Scientist: The target is a catechol 2,3-dioxygenase-like lactoylglutathione lyase family enzyme from Bacteroidota.

Target sequence: MITGLYETHIYVENLQNSIAFYKNILGLEQCRYEEDRKIAFFWIGKPQEAMLGLWEKPKNEIDKRHFAFRCDKEYILNESVDFLKAHDLKPYNFLKNGSEQPMVFAWMPAVAIYFLDPDGHQLEFISILEGNARPELGVISFEEWERIKT

Starting minibinder: RNYYLELYFDDDDDFYGGLGIWILAIMYDDGSVVAAEYRYADADSDESDADIIAYLYERADYLIALLESQ

In silico complex, binder last:
């Protein structure tokens, strides 16, 4: 029986540049480097919880992928936007409306914010929210989500 | 408070999975987004943009009524 997702892998054009991004900016712990295959592996969360693999490939072999990192709700709401901007990243929400406001997917429910890695892979910080799923609400601001759930 | 509606289309293939998306945003008069309804558009589908837009306005009316009832 499947109990979770353990690992995902992405292609990157410049492995050392991506190592610097995921290790030094995002703070992931590198656990393996295979120089001859040009692969680097990182723990996501505590060691042995999950893994990210970076594989160096020519630019024309890179298809953009999407995956999300679990984060604390308070980090997403109060710190993540400033953190991303301090590292010259561009936070955006699902609506791509020019706002940097994290938004709630009411059907999960979860609050999330997006940004790009160096190759244009779409990264996400996400936190599952307390309360019942409300799929009828679409995508909603966190302020309105909090008002409705009480 | 009054709600302002803004309808727009986006076709960023990398973000929306190779489909366009219609978004109807519900905002306060200061421009802050309250909520949004959305529906993906597939050029190969029989569903027209007019049908999608009508669906979104119906959803927005429902959502506004729900928010005002809270």
């Amino acid at each position: 029986m499947i109990t979770g997702l353990y690992e995902t892998h992405i292609y990157v054009e410049n492995l050392q540049n991506s190592i610097a991004f995921y290790k030094n900016i995002l703070g992931l712990e590198q656990c393996r480097y295979e120089e001859d295959r040009k692969i680097a592996f990182f723990w996501i969360g505590k060691p042995q919880e999950a893994m990210l693999g970076l594989w160096e490939k020519p630019k024309n072999e890179i298809d953009k992928r999407h995956f999300a990192f679990r984060c604390d709700k308070e980090y997403i709401l109060n710190e993540s936007v400033d953190f991303l901007k301090a590292h010259d990243l561009k936070p955006y929400n699902f609506l791509k409306n020019g706002s940097e406001q994290p938004m709630v997917f009411a059907w999960m429910p979860a609050v999330a914010i997006y940004f790009l890695d160096p190759d244009g892979h779409q990264l996400e910080f996400i936190s599952i929210l307390e309360g019942n799923a409300r799929p009828e609400l679409g995508v909603i601001s966190f302020e309105e989500w909090e008002r409705i759930k009480t | 408070r009054n709600y302002y509606l803004e309808l727009y289309f986006d076709d960023d293939d990398d973000f929306y999975g190779g489909l366009g998306i219609w978004i109807l945003a519900i905002m306060y008069d200061d421009g802050s987004v309250v909520a949004a309804e959305y529906r993906y558009a597939d050029a190969d589908s029989d569903e027209s943009d007019a049908d999608i837009i009508a669906y979104l306005y119906e959803r927005a009316d429902y959502l506004i009524a729900l928010l005002e009832s809270q």

All structures and outcomes here come from computation, not from experimental measurement.

What does Asp12Glu + Tyr62Phe do to the binder in the first trial?

Colleague: Predicted binding is reduced, so the starting design remains the running best. The binder's loop residue Asp12 forms a salt bridge with target Lys96, which the longer glutamate fails to keep. Nearby, binder Asp14 loses target Lys64 and Gln122. On the helix, either ring at position 62 rests against target Glu136, making the loop edit the likelier cause.

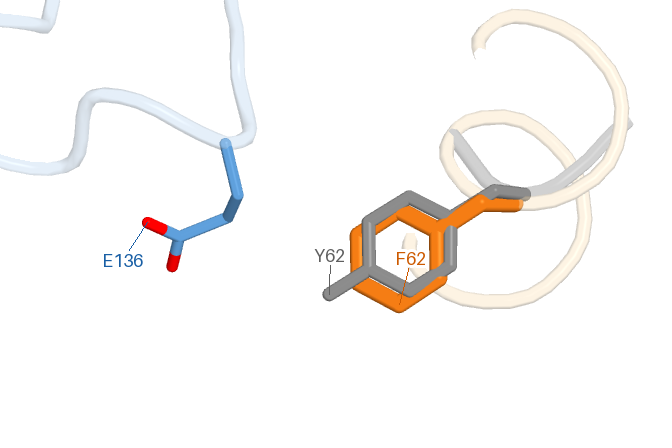
Tyr62Phe beside target Glu136, with the old side chain gray, the new one orange and the target blue. The close-ups each come from a single predicted structure, whose polar contacts are dashed; only those that persist from model to model count as bonds in the text.

Scientist: What about Phe15Asp + Ala35Leu, in that loop and the third strand?

Colleague: The variant is far inferior by the score. Binder Phe15 nestles among target Tyr92, Phe94, Lys96, Tyr114 and Gln122, whereas aspartate only grazes Gln122. A small charged group probably suits this aromatic patch poorly. Leucine trades alanine's contact with target Ile140 for Leu95, Met103 and Val139, so a shifted strand may contribute too.

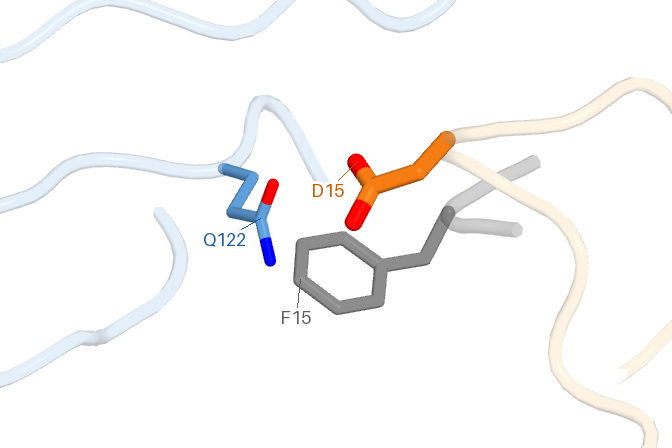
Phe15Asp near target Gln122, with the old binder laid onto the new pose.

Scientist: How does Phe15Ile + Val33Gln fare, with both edits in loops?

Colleague: Predicted binding is greatly reduced. Isoleucine reaches the same target residues as phenylalanine, and glutamine improves on valine's faint contacts, meeting target Leu95 and Met103 and hydrogen bonding to Asn97. Elsewhere, contacts with target Lys64 and Glu136 disappear. That hardly explains so large a drop, though the missing aromatic ring may matter.

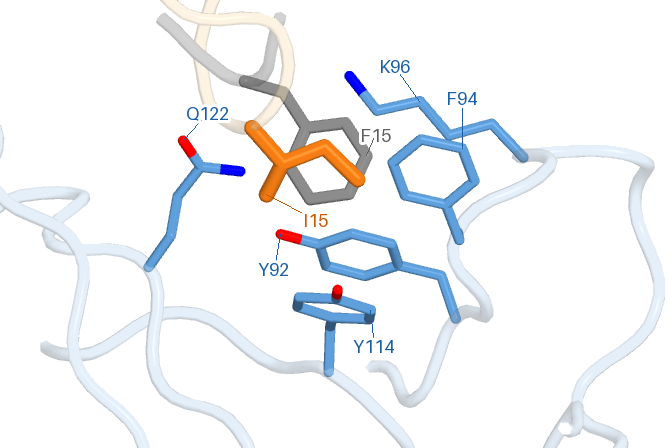
Phe15Ile among target Tyr92, Phe94, Lys96, Tyr114 and Gln122.

Scientist: And Val34His + Tyr38Leu, both on the third strand?

Colleague: By the score, it is far inferior to the running best. Histidine keeps the backbone pairing with target Ser141, and leucine still meets target Phe94 and Val139. However, binder Phe15 pulls away from target Tyr92 and Phe94. The ring of binder Tyr38 may help organize that aromatic cluster, but the two edits cannot be separated.

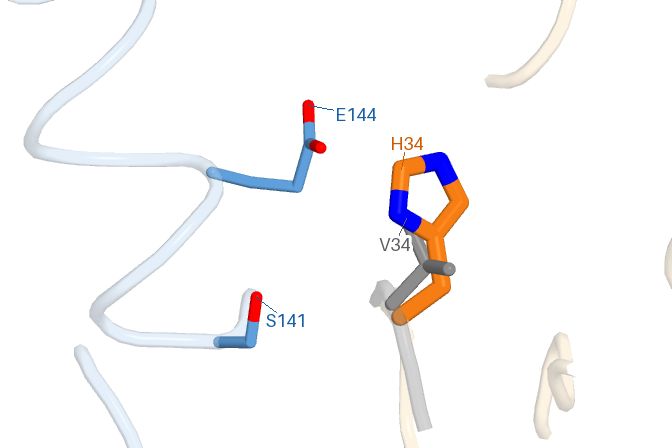
Val34His alongside target Ser141 and Glu144.

Scientist: What comes of Tyr28Lys + Leu66Thr, in a loop and the helix?

Colleague: Predicted binding is essentially unchanged, and neither edit is kept. Lysine gives up tyrosine's hydrogen bond to target Glu144 and forms no salt bridge, despite the acidic surroundings. Threonine settles against target Leu137, which leucine only brushes. These effects may be small, or they may cancel.

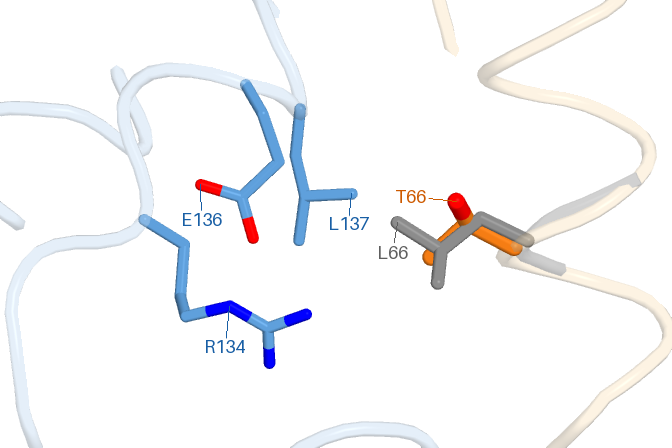
Leu66Thr near target Arg134, Glu136 and Leu137.

Scientist: How does Asp12Tyr + Tyr62Phe compare?

Colleague: It is about level by the score, so the running best stands. Tyrosine replaces the salt bridge by leaning against target Lys96, and phenylalanine again meets target Glu136. Because the first trial shares Tyr62Phe, the difference points to position 12. A ring lying along lysine's hydrocarbon stem can plausibly substitute for a charge pair, while glutamate makes no lasting contact.

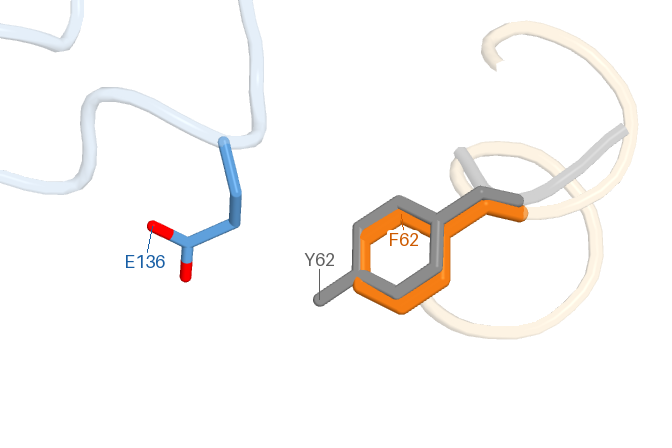
Tyr62Phe next to target Glu136.

Scientist: What happens with Ala36Trp + Arg59Lys, on the third strand and the helix?

Colleague: Predicted binding is sharply reduced, and the binder can no longer be placed reliably. In the running best, Ala36 sits against target Leu95 and pairs its backbone with target Val139, while binder Arg59 hydrogen bonds to the backbone of target Glu136. Tryptophan may be too bulky to allow that close pairing, although the arginine's loss could also count.

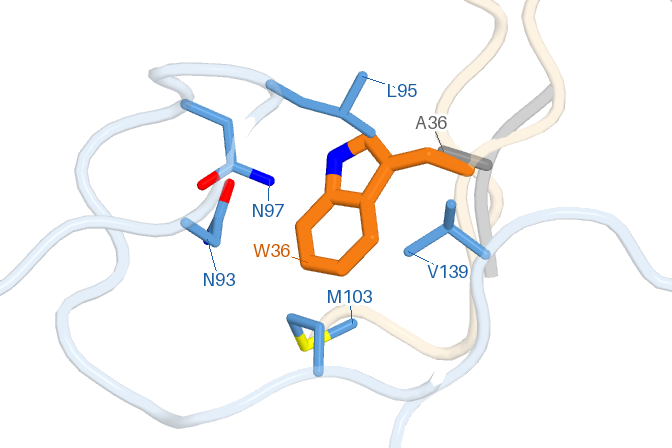
Ala36Trp with target Asn93, Leu95, Asn97, Met103 and Val139.

Scientist: And Val33Ile + Val34Ala, where a loop enters the third strand?

Colleague: Predicted binding is improved, making this the running best. Where valine only skims the surface, binder Ile33 reaches target Leu95, Ser99 and Met103, and its backbone hydrogen bonds to target Gln101. Binder Ala34 gives up contact with target Glu144 but keeps the backbone pairing with Ser141 and adds another hydrogen bond to it. Binder Arg1 gains a salt bridge to target Glu143, while binder Asp10 loses its bridge to target Lys96. Together, the edits probably seat the strand more snugly.

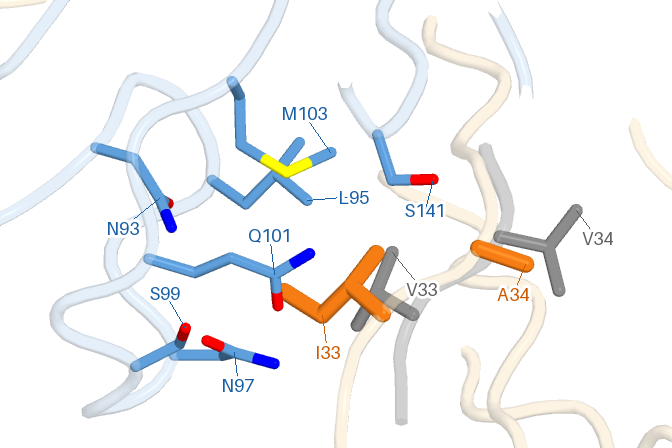
Val33Ile + Val34Ala amid target residues including Leu95, Ser99, Gln101, Met103 and Ser141.

Scientist: From that design, what does Phe15Leu + Ala34Pro do?

Colleague: The result is inferior by the score and is set aside. Leucine retains only target Gln122, leaving the aromatic patch, and binder Tyr16 loses its hydrogen bond to target Phe94. Proline preserves backbone pairing with target Ser141 but drops the extra bond. Either edit could hurt, though every replacement of binder Phe15 so far accompanies a decline.

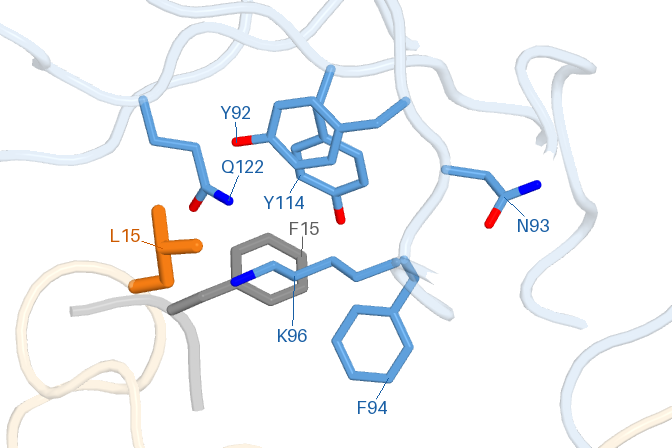
Phe15Leu with target Tyr92, Asn93, Phe94, Lys96, Tyr114 and Gln122.

Scientist: What about Tyr8Asn + Gln70Asp, on the first strand and at the chain's end?

Colleague: There is no appreciable change in predicted binding, and the running best holds. Asparagine loses tyrosine's hydrogen bond to the backbone of target Leu95 and its contact with Asn97. Aspartate largely withdraws from target Arg147 and Ile148. Both shorter side chains give up contacts at little cost, suggesting these are peripheral.

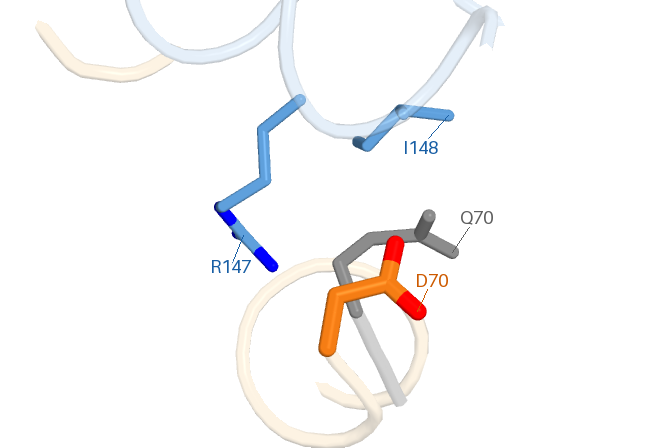
Gln70Asp near target Arg147 and Ile148.

Scientist: How does the trial of Tyr16Thr + Leu63Asp, in a loop and the helix, turn out?

Colleague: It roughly ties by the score and is not carried forward. Threonine abandons target Phe94 and Lys96, aspartate scarcely reaches target Leu137, and binder Phe15 loses target Tyr92 and Phe94. Perhaps other contacts compensate: binder Tyr62 and Leu66 now cover target Leu137, and binder Asp10 regains its salt bridge. This also cautions against blaming the Val34His + Tyr38Leu result solely on Phe15 slipping.

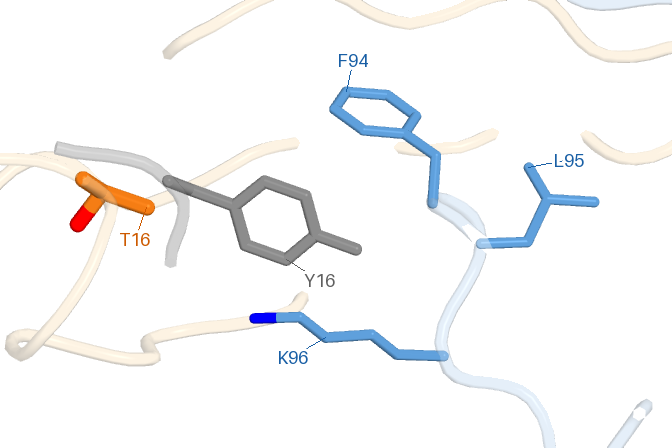
Tyr16Thr beside target Phe94, Leu95 and Lys96.

Scientist: And Ala34Leu + Leu67Arg, on the third strand and late in the helix?

Colleague: Predicted binding stays about the same, so the running best does too. Leucine at 34 keeps the bonds to target Ser141 and adds contact with Glu144, so there is room beyond alanine. Arginine forms a salt bridge with target Glu144 but approaches the like-charged target Arg147, and binder Tyr28 loses its hold on Glu144. Gains and costs seem to balance.

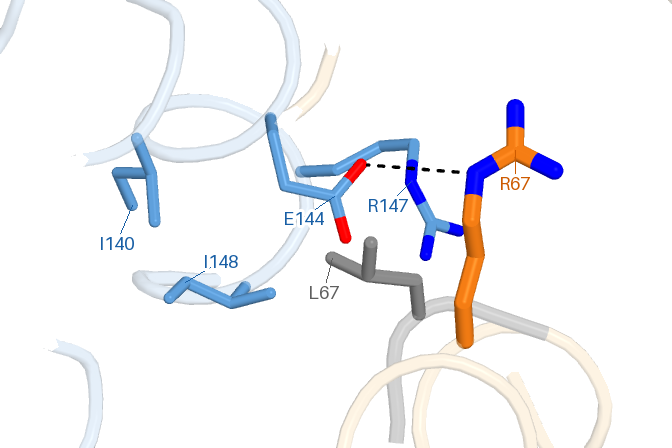
Leu67Arg among target Ile140, Glu144, Arg147 and Ile148.

Scientist: What is the effect of Leu63Val + Gln70Asn?

Colleague: This design is superior by the score and becomes the running best. The smaller valine retreats from target Leu137, which binder Leu66 takes up. Asparagine keeps target Arg147 but lets go of Ile148, and binder Tyr38 shifts from target Val139 to Gly138. Shorter side chains might let the helix settle better, but the contacts offer no clear explanation.

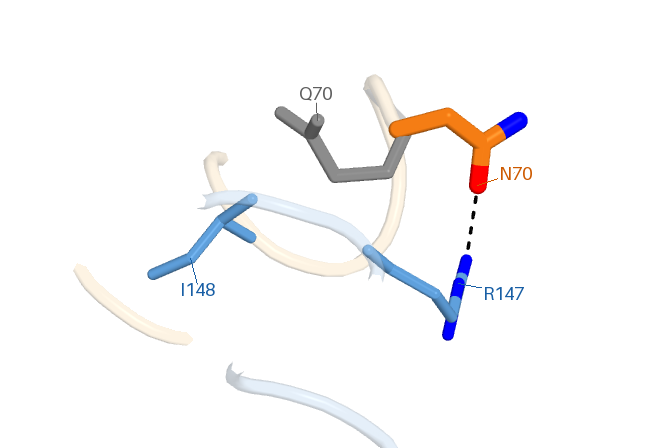
Gln70Asn beside target Arg147 and Ile148.

Scientist: What follows from Asp10Asn + Glu37Gln, on the first and third strands?

Colleague: Predicted binding is improved, and both edits join the running best. Binder Glu37 hydrogen bonds to the backbone of target Gly138, whereas glutamine bonds to the backbones of target Glu136 and Leu137. An amide can donate hydrogen bonds to carbonyls, which a carboxylate cannot, and shedding negative charge near target Glu136 may help. Position 10 loses only a faint contact with target Lys96. Glutamine looks the likelier contributor, though no variant isolates it.

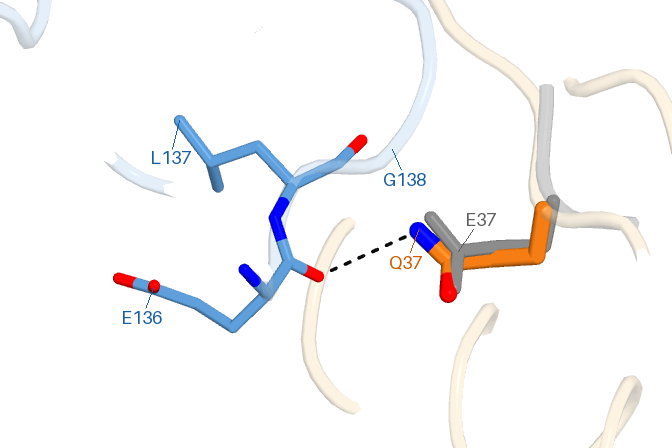
Glu37Gln alongside target Glu136, Leu137 and Gly138.

Scientist: How about Ala36Val + Leu67Glu?

Colleague: That pair reduces predicted binding and is dropped. Valine keeps the backbone pairing with target Val139 and adds contact there, but neighboring binder Gln37 loses its bond to target Glu136. Glutamate puts a negative charge beside target Glu144, where leucine is neutral. Repulsion, crowding of the strand, or both could be responsible.

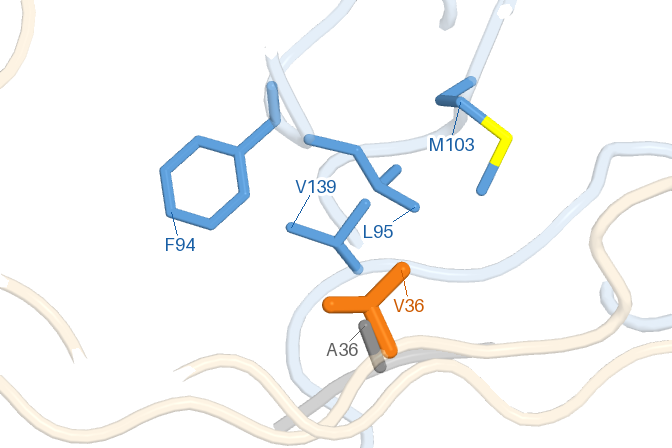
Ala36Val with target Phe94, Leu95, Met103 and Val139.

Scientist: What does Ile33Val + Ala34Ser give?

Colleague: A far inferior design by the score, with no trustworthy placement on the target. Valine shortens the side chain that reaches target Leu95 and Met103, while serine adds a polar group where the binder pairs with target Ser141. The starting design docks with valine at 33, so serine or the combination is suspect, but there are no new contacts to settle it.

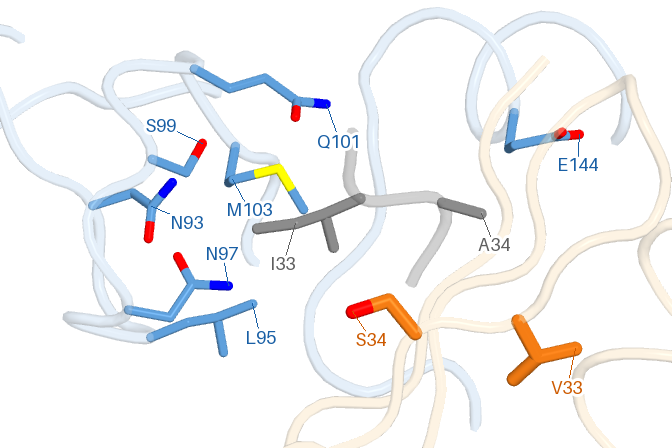
Ile33Val + Ala34Ser laid onto the earlier design's pose, near target residues including Leu95, Gln101, Met103 and Glu144.

Scientist: And Tyr28Met + Tyr40Leu, in a loop and the third strand?

Colleague: Predicted binding is practically unchanged, and the edits are not adopted. Methionine lacks the hydroxyl that bonds to target Glu144 and makes only glancing contact. Leucine loses tyrosine's already marginal contact with target Phe94. Neither tyrosine appears essential, consistent with the earlier Tyr28Lys trial.

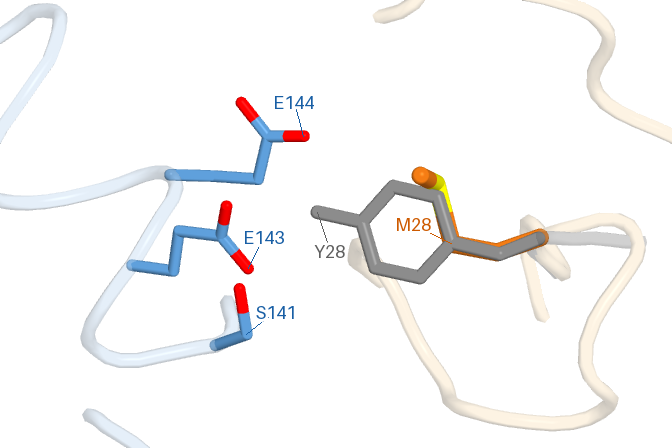
Tyr28Met near target Ser141, Glu143 and Glu144.

Scientist: Which design is best overall?

Colleague: The one carrying Asp10Asn + Val33Ile + Val34Ala + Glu37Gln + Leu63Val + Gln70Asn. It is far superior to the start by the score, and its interface is predicted with confidence.

Final sequence: RNYYLELYFNDDDDFYGGLGIWILAIMYDDGSIAAAQYRYADADSDESDADIIAYLYERADYVIALLESN

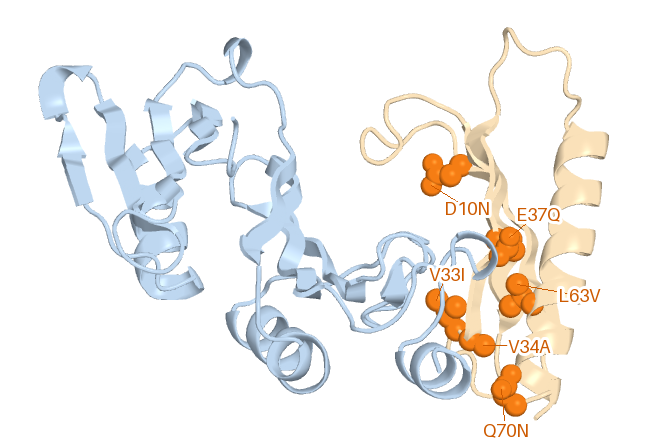
The final complex, with the target pale blue, the binder pale orange and side chains that differ from the start as orange spheres.

Scientist: So what does this target want from a binder?

Colleague: The predictions favor a strand whose backbone pairs with target Ser141 and Val139 through binder positions 34 and 36, flanked by hydrophobic contacts. Since the edits come in pairs, individual preferences are inferences. On the binder, they point to isoleucine at 33 against target Leu95 and Met103, alanine at 34 with leucine tolerated, alanine at 36, and a neutral amide at 37 for the backbone of target Glu136 and Leu137. They also favor keeping binder Phe15 among target Tyr92, Phe94 and Tyr114, with binder Tyr38 against Phe94.

Binder positions 8, 16, 28, 40, 63 and 70 look more forgiving, with valine at 63 and asparagine at 70 favored together. The changes to avoid are removing the ring at 15 or 38, adding bulk at 36, putting histidine, proline or serine at 34, lengthening Asp12 to glutamate, and placing an acid at 67 beside target Glu144.